# Side-chain edits to a minibinder against ClpP1 of Cutibacterium acnes

An asparagine, its amide able both to donate and to accept hydrogen bonds, marked the helical site occupied by an 83-residue minibinder. The target was ATP-dependent Clp protease proteolytic subunit 1 from Cutibacterium acnes. All structures and binding effects described here were computed, not measured.

Target sequence: MNAEQAEQAAPGGLAPAGPRNDYYIPQWEERTSYGVRRVDPYTKLFEDRIIFLGTPVTDDIANAVMAQLLCLQSMDADRQISMYINSPGGSFTAMTAIYDTMNYVRPDIQTICLGMAASAAAVLLAAGAKGQRLSLPNSTVLIHQPAMGQATYGQATDIEILDDEIQRIRKLMENMLATATGQSVEQISKDIDRDKYLTAQGAKEYGLIDDILTSL

Starting binder: SKPVTEEEIEERLSELREKLPELAENLELQLLAIRHVAKFAGIDEETKHKYLRKVLNAKNGKELLEAFREFFDYAKEFREENQ

Folding the sequences together gives this model.
Amino acid sequence: MNAEQAEQAAPGGLAPAGPRNDYYIPQWEERTSYGVRRVDPYTKLFEDRIIFLGTPVTDDIANAVMAQLLCLQSMDADRQISMYINSPGGSFTAMTAIYDTMNYVRPDIQTICLGMAASAAAVLLAAGAKGQRLSLPNSTVLIHQPAMGQATYGQATDIEILDDEIQRIRKLMENMLATATGQSVEQISKDIDRDKYLTAQGAKEYGLIDDILTSL
Amino acid sequence: SKPVTEEEIEERLSELREKLPELAENLELQLLAIRHVAKFAGIDEETKHKYLRKVLNAKNGKELLEAFREFFDYAKEFREENQ
Repeated sequence: MNAEQAEQAAPGGLAPAGPRNDYYIPQWEERTSYGVRRVDPYTKLFEDRIIFLGTPVTDDIANAVMAQLLCLQSMDADRQISMYINSPGGSFTAMTAIYDTMNYVRPDIQTICLGMAASAAAVLLAAGAKGQRLSLPNSTVLIHQPAMGQATYGQATDIEILDDEIQRIRKLMENMLATATGQSVEQISKDIDRDKYLTAQGAKEYGLIDDILTSL
Repeated sequence: SKPVTEEEIEERLSELREKLPELAENLELQLLAIRHVAKFAGIDEETKHKYLRKVLNAKNGKELLEAFREFFDYAKEFREENQ
């Protein structure tokens, strides 16, 4: 269970298997190791093709999201994947791992902001397939320049190396946002110099999302 | 060097599930992803097992991300060179 036949990722149980040397799963029902009839997250993922990003963007989250994207592509390269986003952002390197994987896989990726997409998470929201970047009406999208997470001490050369890296990261983020929005890099650079909070409608007008899902 | 066996995988996952369940779940997913991508892209067995071992040996989320990113970069370049 597995790419070839998602086979059979039935809730509540691991398919006992045939030979174990081609993949686990899904041994994905996570094996009777759960012991109870509850929805196994991995089984739900493959049934619905939905990835949740509801936490800060960390290395662990990037590990999970990258693997999920690649597995979903392997199971069906033609069916849409959905990413639901409610995240304050986080690690830029974790975000770029996700971003690069989103661009690598063949299926279109619909992104949906459920409450907040800030910083790195705003980039991931805007990286969805054009026409399929969505938000609920009352969400907030925040863009701003990258910042160091803590005070830096050291010799002038050490500080210069860190400054060079943060400037590289800023330029990369500017390019990602410019590509996603159609705004010039110069306009993006100006707009992210300080925190820019956008409503769902503002994010649409800015080009970060394509439409607003009305809740009824 | 030698191929990663299912027994090694199960031993490692058993070690991790008690104390590092998130790492265990991510490792399991990434091992599966490597196998599927390698099969679909036609990546040779020796290279596949090289990357399976790299992720299997990761001790935390950072090491796992670094190892998996190496595989991802390889697979991306492999596809570009062989299309």

Binder helices 2 and 4 lay across a target surface running from D60 and that asparagine, N63, over nonpolar M66, A67 and L70, to D100 and Y104. Each variant was made from the incumbent, the best design at that point, and compared with it.

## 1. E6S, H36I and V37L

In the E6S/H36I/V37L variant, the binder's predicted hold on the target was far weaker. On helix 2, H36 had rested against target S74 and V37 against target L70, while E6 on helix 1 had no stable contact. No reliable binding mode emerged, so the loss could not be traced to one edit. The starting design was retained.

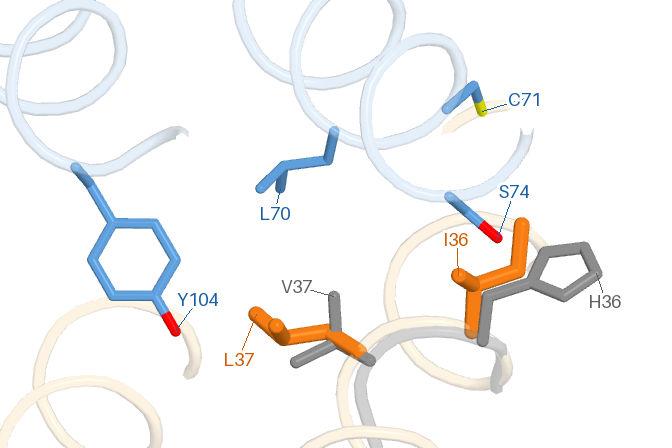
H36I and V37L near target L70, C71, S74 and Y104, with the old binder overlaid on the new pose (old side chains gray, new ones orange, target residues blue). Here and below, any dashes link polar atoms that lie close in one sampled model; the text counts only contacts that most of the models share.

## 2. Q30A, H36Q and F68L

Against the target, the Q30A/H36Q/F68L variant was predicted to perform far worse than the incumbent, and it was discarded. Binder Q30 had hydrogen-bonded to target N63, and F68 on helix 4 had covered target M66, A67 and L70. Shortening both may have undermined docking, which became uncertain, but their effects were inseparable from that of H36Q.

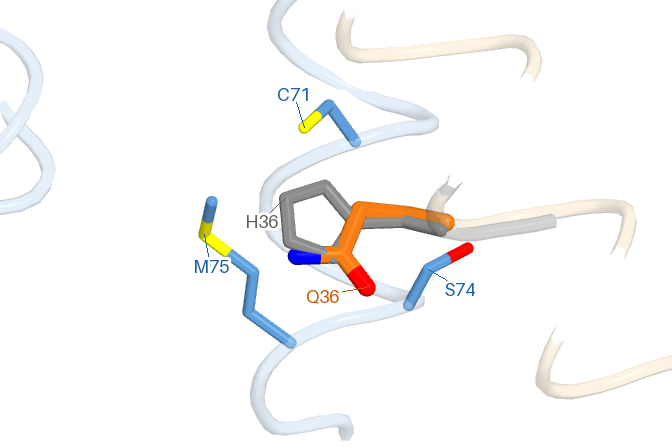
H36Q near target C71, S74 and M75, with the old binder overlaid on the new pose.

## 3. G61N, L65N and A75I

With G61N, L65N and A75I in place on helix 4, modelled engagement was far worse, and none was kept. The backbones of binder G61 and L65 had hydrogen-bonded to target N63, with L65 also lying against target D59 and A62. Binder A75 had only grazed target Y104. Replacing a packed leucine with a polar amide plausibly contributed, although the variant gave no dependable pose to examine.

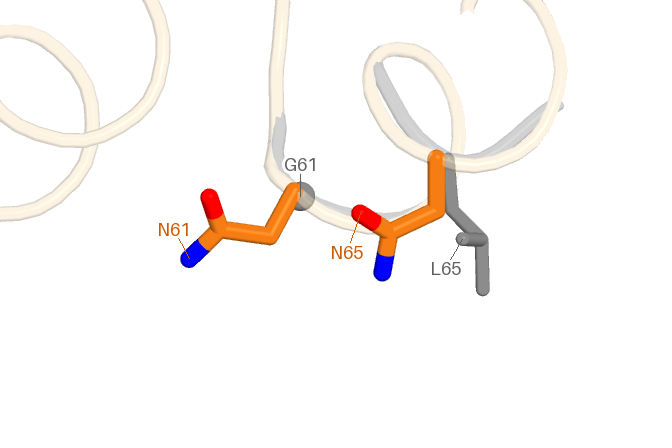
L65N and G61N, with the old binder overlaid on the new pose and no target residue near enough to draw.

## 4. F72Q

F72Q appeared to leave predicted affinity far lower, and it was rejected. The helix 4 phenylalanine had nestled among target M66, L70, D100, T101 and Y104, whereas with glutamine the binder could not be placed reliably. This single edit suggested that the patch suited a nonpolar side chain, since burying an unpaired amide is costly.

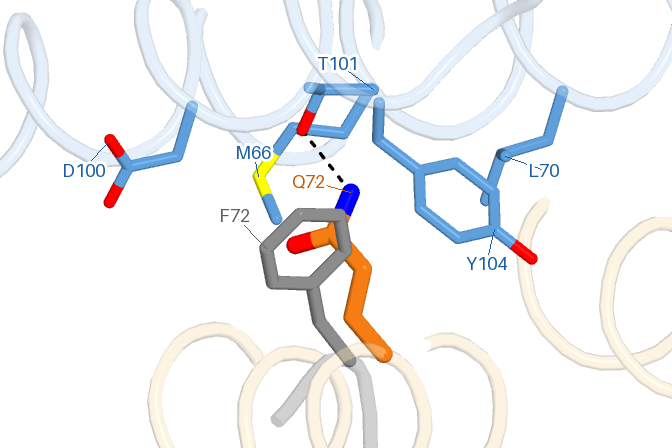
F72Q with target M66, L70, D100, T101 and Y104.

## 5. R69E

In the R69E variant, the computed hold on the target was far weaker, so arginine stayed. R69 on helix 4 had formed a salt bridge with target D100. Glutamate in the same place would set two negative charges together, a likely reason why no convincing complex formed.

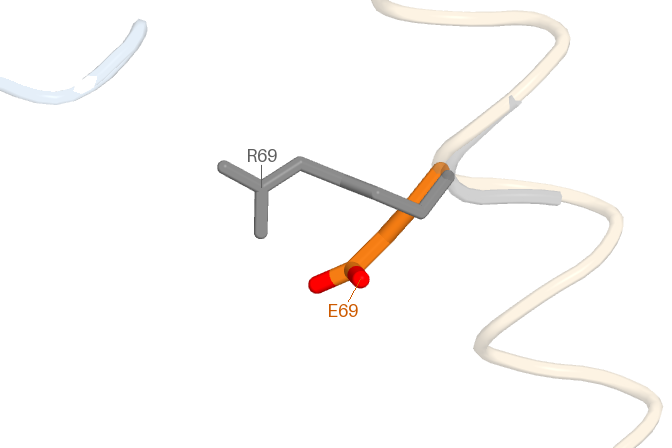
R69E, with the old binder overlaid on the new pose and no target residue within drawing range.

## 6. Q30M, L32F and R79W

The Q30M/L32F/R79W variant performed far worse than the incumbent in the prediction and was dropped. Binder Q30 had hydrogen-bonded to target N63 and R79 to the backbone of target Y104, while L32 had touched target C71. Lost polar bonds or added bulk could have been responsible, but the uncertain pose did not distinguish them.

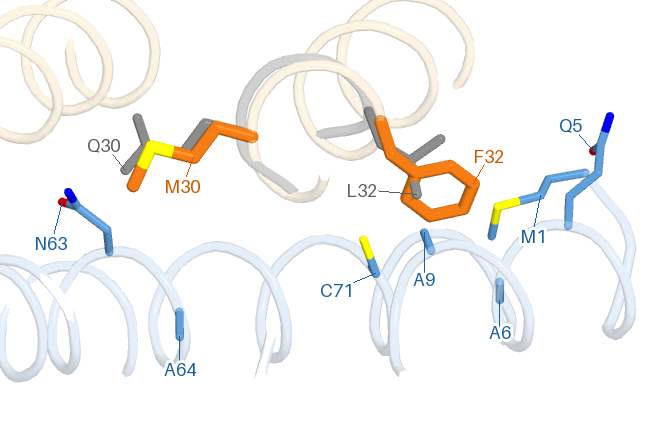
L32F and Q30M with target residues including N63, A64 and C71.

## 7. H36L

With H36L in place, predicted engagement improved, and this variant became the incumbent. The binder shifted, and its residue 36 exchanged contact with target S74 for contact with target C71. A nonpolar side chain may have suited the cysteine's surroundings better than histidine did. Isoleucine, also nonpolar, had fared badly here, but only alongside other edits.

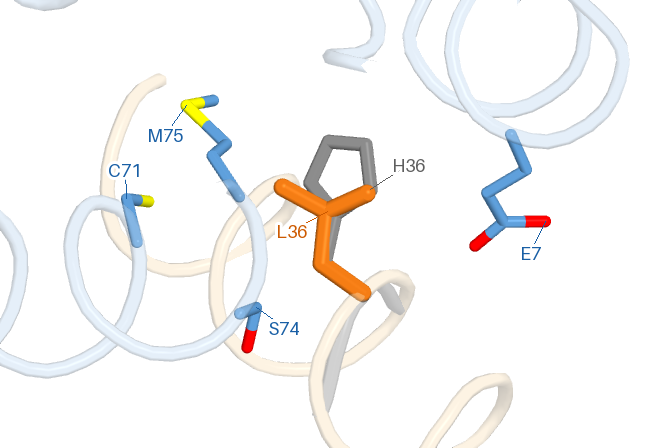
H36L near target E7, C71, S74 and M75, with the old binder overlaid on the new pose.

## 8. Q30V, V37T and F72L

Together, Q30V, V37T and F72L seemed to leave computed affinity far lower, and the incumbent stood. Valine could not reproduce the hydrogen bonds from binder Q30 to target N63, and leucine offered less surface than F72 to target M66, D100, T101 and Y104. Binder V37 had only brushed target L70 and S74. Without a trustworthy pose, the cause remained unresolved.

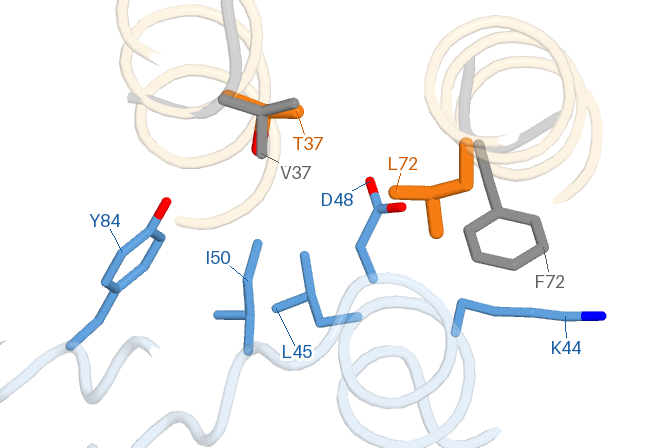
F72L and V37T near target K44, L45, D48, I50 and Y84, with the old binder overlaid on the new pose.

## 9. Q30V, A41E and F72L

In the Q30V/A41E/F72L variant, the predicted hold was far weaker, and the set was discarded. A41 on helix 2 had made no lasting target contact, and the new binding mode was ill defined. The edits shared with variant 8, Q30V and F72L, may have been poorly tolerated together in this background, although that pair was not isolated.

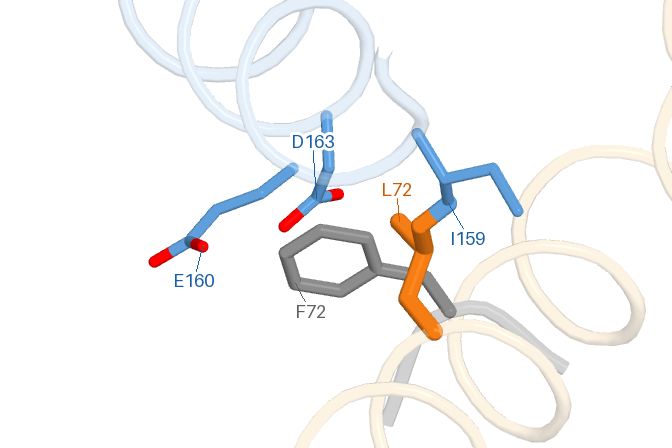
F72L near target I159, E160 and D163, with the old binder overlaid on the new pose.

## 10. E25K, Q30V and K48E

Against the target, the E25K/Q30V/K48E variant was predicted to outperform the incumbent, which it replaced. Binder residues 25 (helix 2) and 48 (helix 3) had no persistent target contact before or after. V30 lacked glutamine's hydrogen bonds and merely skimmed target N63 and A67. As the pose shifted, binder V37 settled against target L70 and binder N26 left target A64. These contacts did not readily explain the gain.

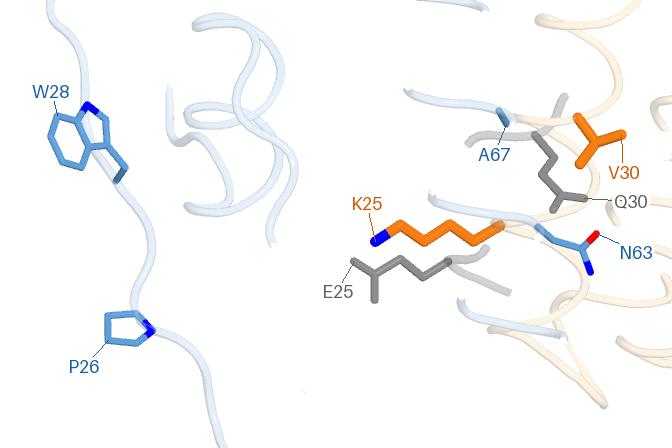
Q30V and E25K with target P26, W28, N63 and A67.

## 11. E22I, L36A and F72L

With E22I, L36A and F72L in place, modelled engagement was better, and all three were carried forward. I22 on helix 2 kept the packing against target D60 while removing a neighbouring negative charge, which may have relieved repulsion. Binder A36 scarcely reached target S74, and L72 retained target D100, T101 and Y104 but lost M66. Binder L65 picked up that methionine, while binder F40 moved from target S74 to Q73 and A77. No single edit could be credited.

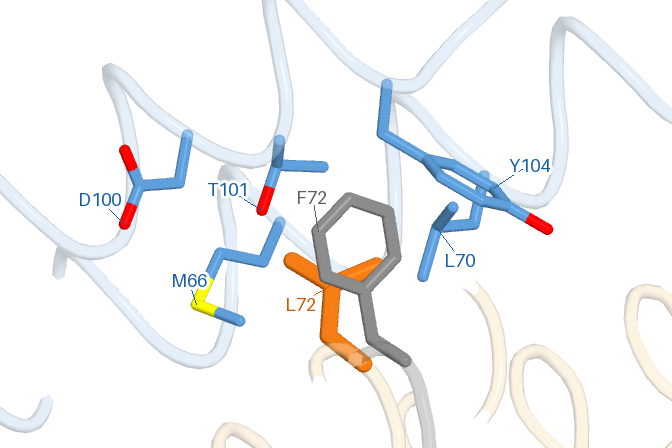
F72L with target M66, L70, D100, T101 and Y104.

## 12. K25M, K62N and R69G

K25M, K62N and R69G appeared to leave expected affinity far lower and were not kept. The two lysines had made little or no target contact, whereas binder R69 had hydrogen-bonded to target T96, lain against A97 and paired with D100. Losing arginine for helix-destabilizing glycine was the likeliest reason that no clear pose remained, consistent with variant 5.

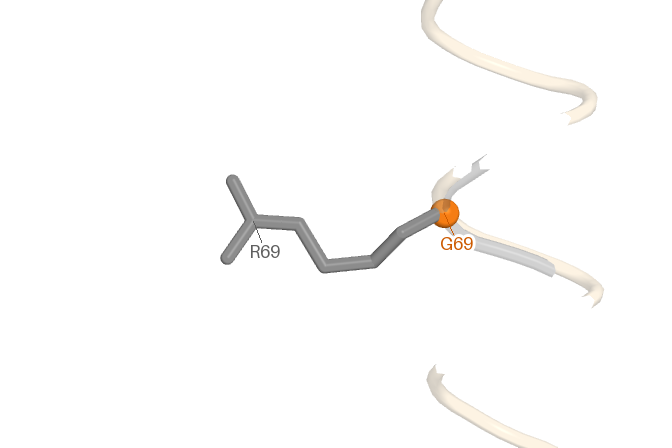
R69G, with the old binder overlaid on the new pose and no target residue close enough to show.

## 13. L65Y

In the L65Y variant, the modelled hold was far weaker, so leucine was retained. Binder L65 had been surrounded by target D59, A62, N63, M66, A94 and A97. Tyrosine gave no reliable complex, probably because its hydroxyl-bearing ring was too large or too polar for that space.

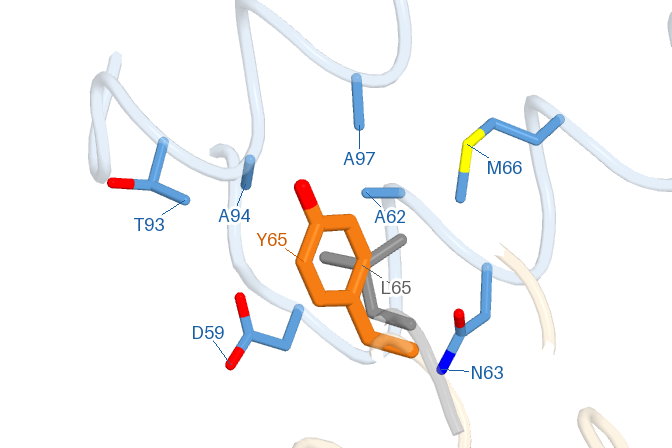
L65Y with target D59, A62, N63, M66, T93, A94 and A97.

## 14. V37T, A41E and E66K

The V37T/A41E/E66K variant was computed to perform better than the incumbent and succeeded it. Binder E41 hydrogen-bonded to target Y104, which alanine had hardly reached. T37 loosened the contact with target L70, and binder residue 66 still had no steady partner. Binder F68 gained contact with target N63, and binder R79 hydrogen-bonded to target Q73 while approaching the like charge of R106. The bond to Y104 was a plausible contributor, though not tested alone.

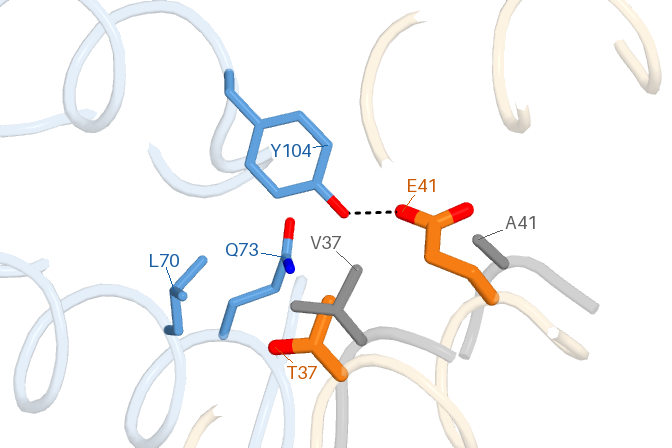
V37T and A41E with target L70, Q73 and Y104.

## 15. I22E, V30Q and L72F

With I22E, V30Q and L72F in place, predicted engagement was about the same, and the incumbent remained. These reversions restored the hydrogen bonds from binder Q30 to target N63 and the contact of F72 with target M66, while E22 still touched target D60. Among other changes, binder Q83 hydrogen-bonded to target R106, but binder L65 lost target M66 and A94. Gains and losses may have cancelled.

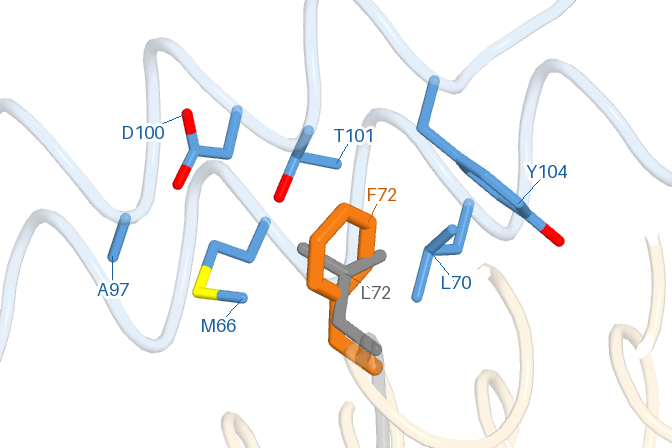
L72F with target M66, L70, A97, D100, T101 and Y104.

## Final design and target preferences

Variant 14 was the best overall, with a confidently modelled interface and far better predicted binding than the start. It carried E22I, E25K, Q30V, H36A, V37T, A41E, K48E, E66K and F72L.

Final binder: SKPVTEEEIEERLSELREKLPILAKNLELVLLAIRATAKFEGIDEETEHKYLRKVLNAKNGKELLKAFREFLDYAKEFREENQ

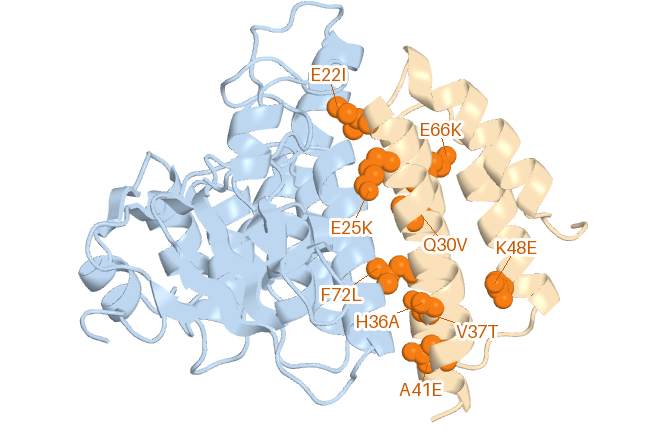
The final complex, with the target pale blue, the binder pale orange and side chains that differ from the start as orange spheres.

The predictions favored an interface anchored on binder helix 4. Single edits supported leucine at 65, in the pocket beside target N63 and M66, arginine at 69, opposite target D100, and a nonpolar residue at 72, where both phenylalanine and leucine served. Binder G61, with its backbone bonded to target N63, F68 over target M66, A67 and L70, and R79 beside target Y104 also persisted, but were varied only in combinations.

Binder helix 2 accepted more change. The predictions favored leucine or alanine at 36 and, within grouped edits, isoleucine at 22 beside target D60 and glutamate at 41 facing target Y104. Side-chain hydrogen bonds from binder position 30 were dispensable. Context mattered, since Q30V, V37T, A41E and F72L each appeared in both rejected and accepted variants. The changes most clearly disfavored were reversing the charge at binder position 69, placing a polar amide at 72, and enlarging 65 to tyrosine.